The target is an antitoxin SocA-like Panacea domain-containing protein, and the chain shown may be one domain of it: MGFLYIYDMELKSTDYARLIQYAAQKLHMVRLNKTQINKILFYVYGVYYAETNNLLFEDDSPKVWPYGPVFPIVNKKINPDEIITSFPKDVLYEFNKHSKALELVKTAVNAMYNMSALSLTQWSHQEGSPWYDTLYIKNDKGDICGQNKWNTPIPKELIKNYFLEPKNRIKQ
The starting binder is a 70-residue minibinder: MSKLDKMAKVIKKIMKEIKKALKNPKVTEEQKEMAEQAMEQGEEILEDIKVEKKKEKNGKGSKDFEDFFV

Backbone model:
């Protein structure tokens, strides 16, 4: 029988994290550590949501960790020492359907591949960032009066609004 | 004390606080796993600080993050 069965699959957080690893290795011959992968993924996730009003993936979302936003599933499952040469065909098929996400990953990796985990952490901790505004509790006068728990989900609308501002995007 | 030395102290303080929190017997397995991963992240950043201090002695610092954003 000549029918092709088309699987409708959903790309996962780890698929895009591995794409970031692949792009860093392929374009720049570098292997990113877990902190770098998470921060670059946070940028891609946020910009994609701001530009398309769609989530890049739904199996995870960024959480407030001590050193900035982290996708816990990615942080647990990704092997930063893995050399990635290919992807499963069904994953490649889905990547090709989402060319805007592919271009965004390429742009982000090209701009951020050589930033240290320290620099990326400093970036993610800036006042007014989604991490900062999720972590710190402010009173009616705008003063910090407390902190939310570690692993608190970063509200998607904070992420979207932050990356809607051109100053928070990689200039082309 | 240099800016990088001050940052290393902050990272080490956070790591010490994580270790202290792990001694609480009510810590869930999920919280323990997250804390262990946060300790690993702290070690990564401390290593980056060592590398950055070496580059500063040689006149080669990492790129400033703001150089990539408008």
């Amino acid at each position: 029988m000549g029918f092709l069965y088309i699987y409708d699959m959903e790309l996962k957080s780890t698929d895009y994290a591995r794409l970031i690893q692949y792009a860093a290795q392929k374009l720049h011959m570098v292997r990113l550590n877990k902190t770098q992968i998470n921060k670059i993924l946070f940028y891609v996730y946020g910009v994609y949501y701001a530009e398309t009003n769609n989530l890049l993936f739904e199996d995870d979302s960024p959480k407030v960790w001590p050193y900035g936003p982290v996708f816990p599933i990615v942080n647990k499952k990704i092997n930063p020492d893995e050399i990635i040469t290919s992807f499963p065909k069904d994953v490649l098929y889905e990547f090709n359907k989402h060319s805007k996400a592919l271009e965004l990953v390429k742009t982000a990796v090209n701009a951020m591949y050589n930033m240290s985990a320290l620099s990326l952490t400093q970036w993610s901790h800036q006042e007014g960032s989604p991490w900062y505004d999720t972590l710190y509790i402010k009173n009616d006068k705008g003063d910090i009066c407390g902190q939310n728990k570690w692993n608190t989900p970063i509200p998607k609308e904070l992420i979207k609004n932050y990356f809607l501002e051109p100053k928070n995007r990689i200039k082309q | 004390m240099s800016k990088l030395d001050k940052m290393a102290k902050v990272i080490k303080k956070i790591m010490k606080e994580i270790k202290k929190a792990l001694k609480n017997p009510k810590v869930t397995e999920e919280q323990k796993e997250m804390a262990e991963q946060a300790m690993e992240q702290g070690e990564e950043i401390l290593e980056d600080i060592k590398v950055e201090k070496k580059k500063e002695k040689n006149g080669k610092g990492s790129k400033d993050f703001e150089d990539f954003f408008v």

Every structure and every binding effect described here is a computational prediction, not a laboratory measurement.

The site on the target joins several helices and loops. A loop presents W65, P66 and Y67, with N75 and K76 on a helix nearby. A second helix offers A117, L118, T121, Q122 and W123, while N33, T35 and K39 lie to one side and the chain's end, K167 to K171, to another. The binder meets this surface with two helices and a C-terminal tail. From helix 1, M7 lies on the target's L118 and Q122, and I11 and I14 on Y67. From helix 2, E33 forms a salt bridge with K76, M34 packs against W65, W150 and N151, Q37 hydrogen-bonds to N75, A38 touches P66, and I45 reaches Y67, L118 and T121. In the tail, F65 stacks near W123, F68 near A111 and M115, and F69 near Y43, R169 and I170.

The first mutant combines E33Q+E40L, both on helix 2. Its predicted affinity is lower, so the incumbent stays. E33 packs against the target's K76 and forms a salt bridge with it; E40 only grazes K34. The model gives no reliable placement for the mutant, so its new contacts remain unknown. Glutamine is similar in size to glutamate but uncharged, so a lost charge pairing with K76 probably contributes.

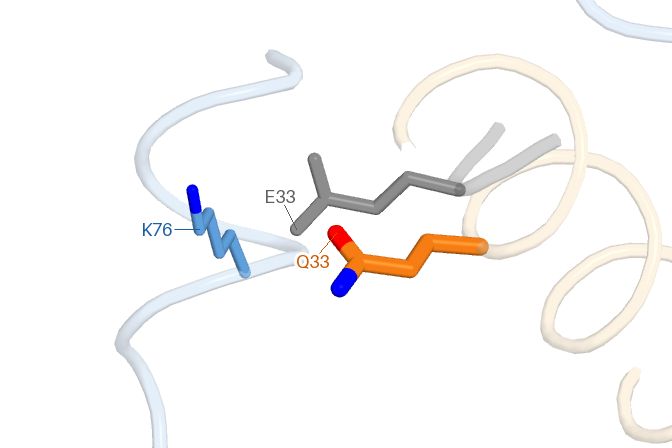
Close-up of E33Q beside the target's K76, with the old side chain in gray, the new one in orange and the target residue in blue. Only one of the repeated predictions is pictured each time, with dashes for its possible hydrogen bonds; only those that persist from model to model count as bonds in the text.

M7E+E44T places one replacement on each helix. The mutant scores about level with the incumbent, which is kept. M7 rests on the target's L118 and Q122; E7 instead hydrogen-bonds to Q122. E44 packs on N33 and hydrogen-bonds to T35, through both its side chain and its backbone, whereas T44 makes only slight contact with N33 and A117. The polar contact gained at position 7 may offset what the shorter, uncharged threonine gives up.

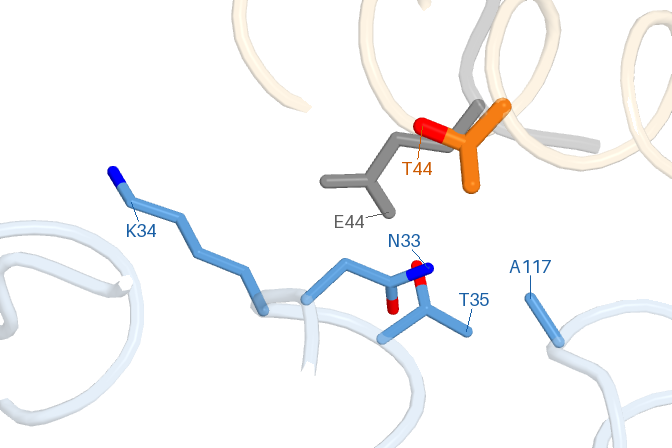
Close-up of E44T, with the target's N33, K34, T35 and A117.

The next mutant is I14F+S62Y, one replacement in helix 1 and one in the tail. It is inferior by the score, and neither change is kept. I14 packs on the target's Y67, while S62 has no lasting contact to lose. Without a dependable modelled pose, where the two new rings go cannot be said. Phenylalanine is larger and flatter than isoleucine, and that change of shape may suit the place beside Y67 poorly.

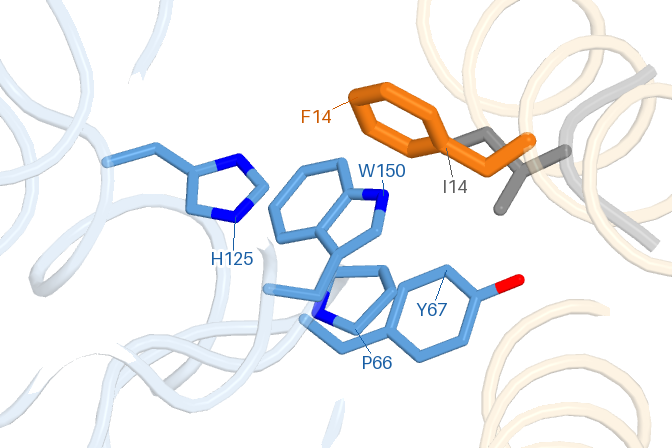
Close-up of I14F, with the target's P66, Y67, H125 and W150.

A38R+E66P alters the middle of helix 2 and the tail. Predicted affinity falls, and the incumbent is unchanged. A38 is a small side chain against the target's P66; E66 makes only marginal contact with Q126. The mutant's pose is too uncertain to read. Arginine is long and charged, a likely mismatch for a spot where a small residue lies against a nonpolar proline.

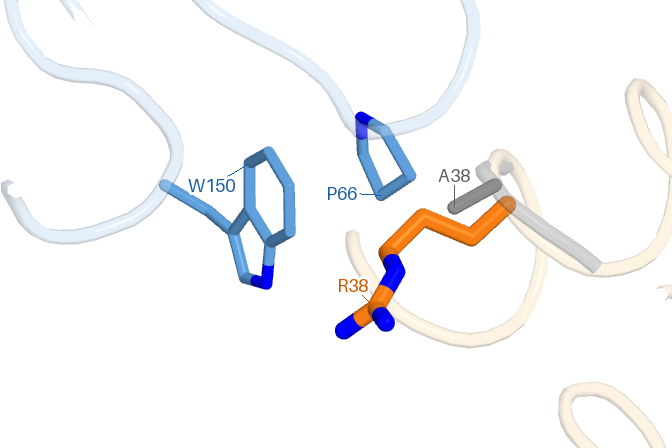
Close-up of A38R, with the target's P66 and W150.

K3L+E66Y+F68W changes the start of helix 1 and two tail positions. By the score this mutant is inferior to the incumbent, which remains. K3 and E66 each have only a faint contact with the target, at Q122 and Q126 respectively. F68 does more, packing on A111 and M115 while its backbone hydrogen-bonds to the backbone of K171. No trustworthy pose shows what replaces this. Tryptophan is bulkier than phenylalanine and may not fit the same space, though the other two replacements could matter as well.

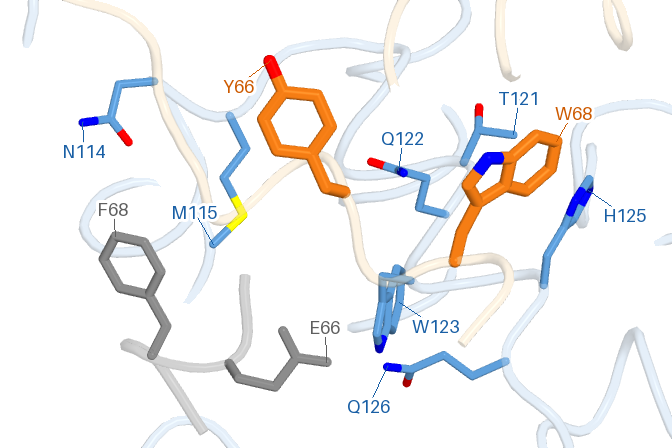
Close-up of F68W and E66Y, the mutant laid onto the earlier design's pose, with target residues including N114, M115, W123 and Q126.

In Q37L+F65I+V70Y, one replacement is on helix 2 and two are in the tail. The predicted affinity is lower, and the incumbent holds its place. Q37 packs on the target's W65 and hydrogen-bonds to N75, F65 packs on W123, and V70 lies on K171 and pairs its backbone with that of K167. The mutant's own contacts cannot be read with confidence. Leucine cannot hydrogen-bond to N75 through its side chain, and isoleucine has no ring to set against W123; either loss may count.

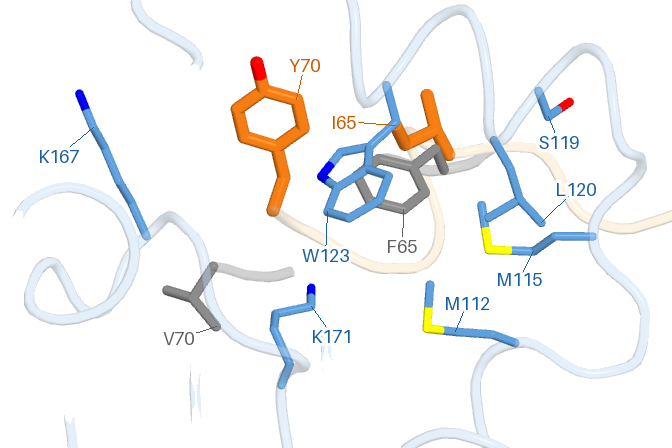
Close-up of F65I and V70Y, with target residues including M115, W123, K167 and K171.

I14L+E33F+K63F touches both helices and the tail. It too is inferior by the score, and nothing is carried forward. In the incumbent, I14 packs on the target's Y67, E33 pairs with K76, and K63 only brushes N114 and S119. The modelled placement is again unreliable. Phenylalanine at 33 cannot form a salt bridge with K76, a plausible part of the loss; the contacts do not say what leucine at 14 contributes.

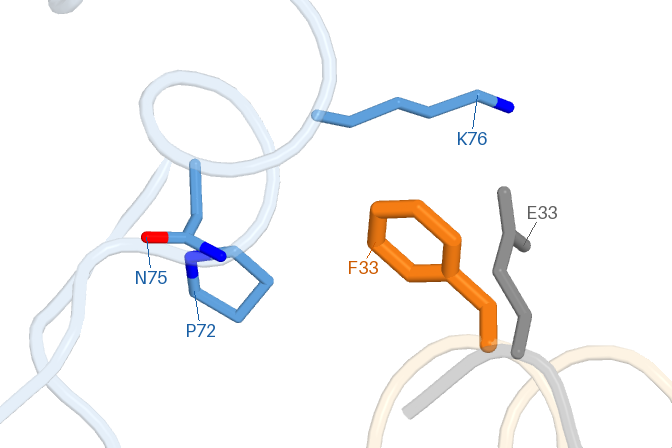
Close-up of E33F, with the target's P72, N75 and K76.

M7L+K63T pairs a helix 1 replacement with one in the tail. Here the predicted affinity drops, leaving the incumbent in place. M7 sits on the target's L118 and Q122, and K63 has a minor contact with N114 and S119. Leucine is nonpolar like methionine, so the old contacts offer no clear explanation, and the mutant lacks a firm pose that might supply one.

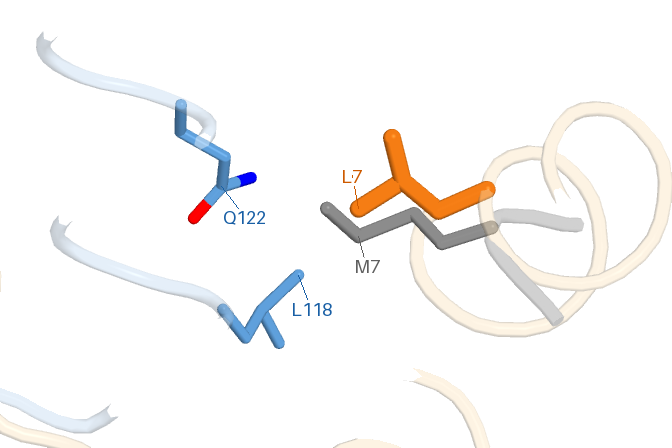
Close-up of M7L, with the target's L118 and Q122.

I11V+F65Y makes two conservative replacements, one in helix 1 and one in the tail. This mutant is far superior by the score and becomes the incumbent, carrying V11 and Y65 forward. V11 still packs on the target's Y67, and its backbone now hydrogen-bonds there. Y65 keeps W123 and adds contacts with Q122 and Q126. Tyrosine retains the aromatic ring while adding a polar hydroxyl, which may suit a tryptophan flanked by glutamines. The two changes arrive together, so their shares are unknown.

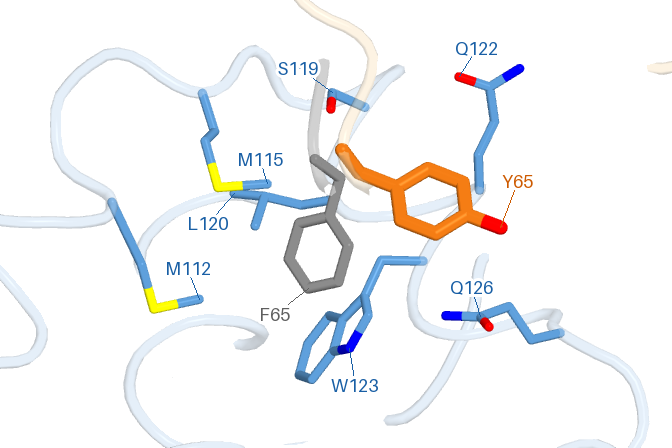
Close-up of F65Y, with target residues including S119, Q122, W123 and Q126.

A38D+I49V+Y65F changes two helix 2 positions and returns 65 to phenylalanine. Predicted affinity is much lower, and the incumbent keeps Y65. Yet most packing survives: D38 touches the target's W65 and P66, V49 stays on L118, and F65 still meets Q122, W123 and Q126, with a backbone hydrogen bond to S119. V11 loses its backbone hydrogen bond to Y67. A charge at 38 beside nonpolar surface may be costly, but these contacts do not account for so large a fall.

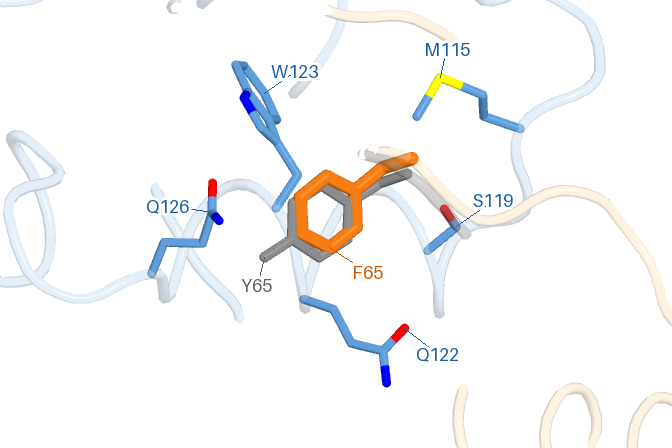
Close-up of Y65F, with the target's M115, S119, Q122, W123 and Q126.

Y65E+F68V replaces two aromatic residues of the tail. The result is far inferior by the score, and both replacements are dropped. Y65 had packed on the target's Q122, W123 and Q126, and F68 on M115, with a backbone pairing to K171. E65 and V68 hold no stable contact, the whole pose shifts, and F69 loses Y43, W123 and R169. Neither new side chain has an aromatic ring, which probably weakens the tail's grip.

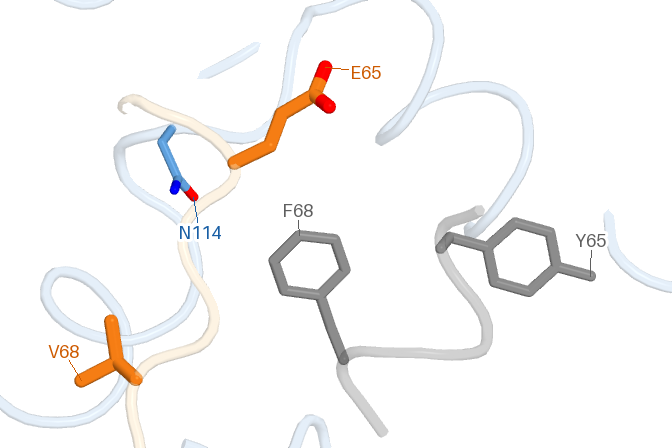
Close-up of Y65E and F68V, the old binder laid onto the new pose, with the target's N114.

With E33G+Y65N+F69L, helix 2 and the tail change together. The mutant's predicted affinity is far lower than the incumbent's, which stands. E33 had its salt bridge with the target's K76, Y65 its place around W123, and F69 its packing on Y43, W123, R169 and I170. None of the three new residues keeps a steady contact, and the pose moves. Charge is lost at 33 and aromaticity at 65 and 69, a likely joint cause that cannot be divided.

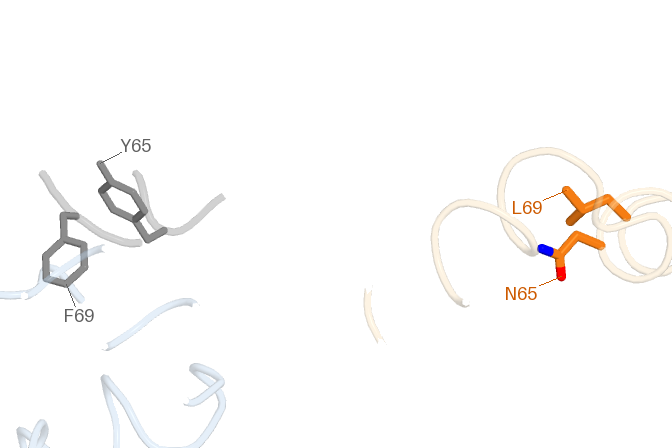
Close-up of F69L and Y65N, the old binder laid onto the new pose, with no target residue near enough to be drawn.

I45V+F69W trims a helix 2 side chain and enlarges one in the tail. By the score it is far inferior, so I45 and F69 remain. V45 keeps the target's Y67 but loses L118 and T121. W69 leaves Y43, W123, R169 and I170 for Y67, T121 and H125, as the pose shifts. Y65 gains a hydrogen bond to S116 but gives up W123. The larger tryptophan may be unable to settle where phenylalanine did.

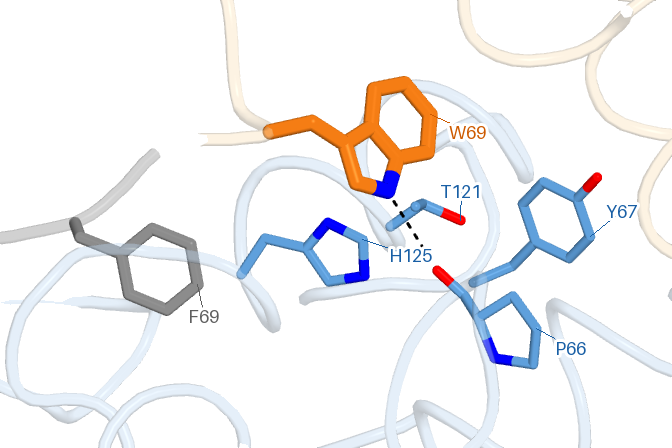
Close-up of F69W, the old binder laid onto the new pose, with the target's P66, Y67, T121 and H125.

V11I+Q41E+K60I returns position 11 to isoleucine and changes helix 2 and the tail. Predicted affinity is lower, and the incumbent retains V11. I11 still packs on the target's Y67, but the backbone hydrogen bond is gone. E41 keeps Y67, adds T35 and forms a salt bridge with K39; position 60 has no steady contact either way. An added charge pairing evidently does not guarantee a gain, and the contacts leave the loss only partly explained.

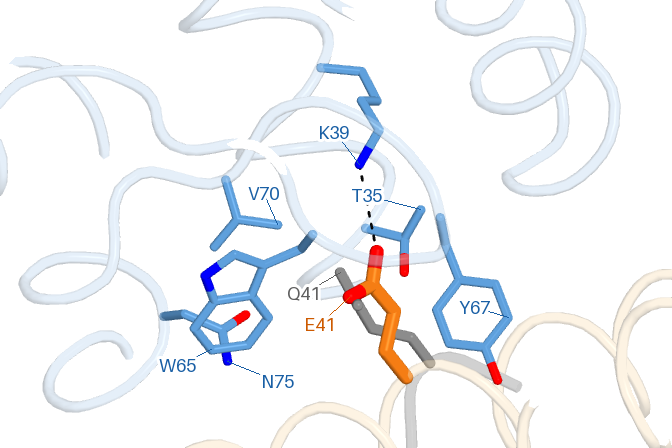
Close-up of Q41E, with target residues including T35, K39 and Y67.

M7A+A38S+F68Y replaces one residue in each helix and one in the tail. This mutant is superior by the score and becomes the incumbent, with all three changes carried forward. A7 still touches the target's L118, and S38 still packs on P66. Y68 keeps M115 and the backbone pairing with K171, and adds a hydrogen bond to N114. Tyrosine's hydroxyl plausibly makes that bond possible without sacrificing the ring. Elsewhere, I18 gains P66 and E52 gains S116, while F69 exchanges Y43 for N168. No single replacement can claim the credit.

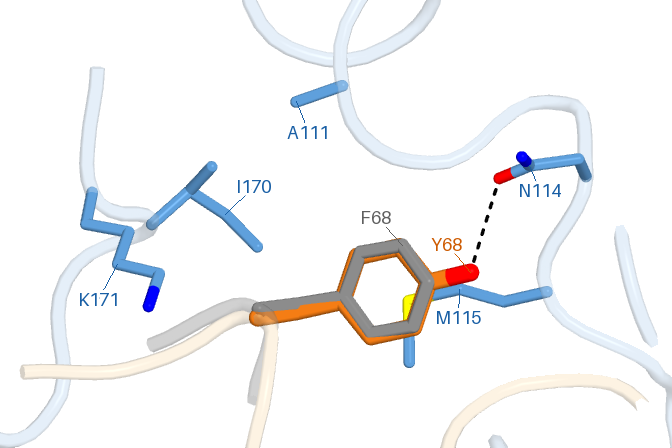
Close-up of F68Y, with the target's A111, N114, M115, I170 and K171.

This last incumbent is the best design overall, far superior to the start by the score, and it carries M7A+I11V+A38S+F65Y+F68Y: MSKLDKAAKVVKKIMKEIKKALKNPKVTEEQKEMAEQSMEQGEEILEDIKVEKKKEKNGKGSKDYEDYFV

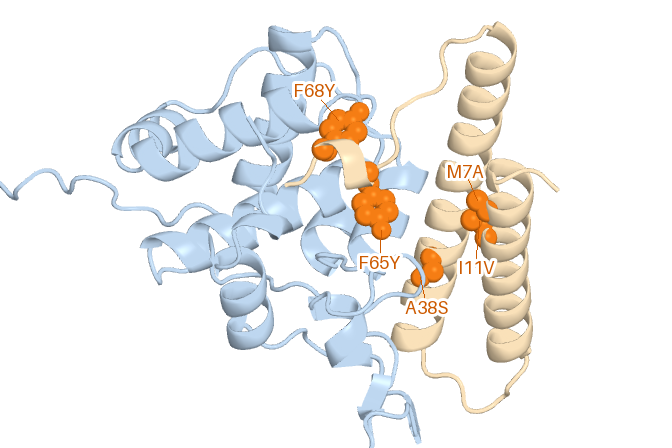
The whole final complex, with the target in pale blue, the binder in pale orange and the side chains that differ from the start shown as orange spheres.

The predictions favor a binder whose tail brings aromatic residues to this target. Position 65 does best as tyrosine near Q122, W123 and Q126; mutants with isoleucine, phenylalanine, glutamate or asparagine there all score lower. Position 68 also favors tyrosine, near M115 and N114, over tryptophan or valine, and 69 favors phenylalanine over leucine or tryptophan. On helix 2, a glutamate at 33 to meet K76 is worth keeping, since glutamine, phenylalanine and glycine all appear in weaker mutants. Q37, which bonds to N75, and I45, which packs on Y67 and L118, also look worth keeping, each on the evidence of one mutant. Position 38 calls for something small beside P66: serine appears in the best design, arginine and aspartate in poorer ones. On helix 1, isoleucine at 14 and valine at 11 suit Y67 best so far, while position 7 is less clear, with alanine favored, glutamate roughly neutral and leucine worse. What to avoid is charge against P66, loss of charge opposite K76, and loss of the tail's rings. Because every mutant combines replacements, these remain leanings rather than proven effects of single residues.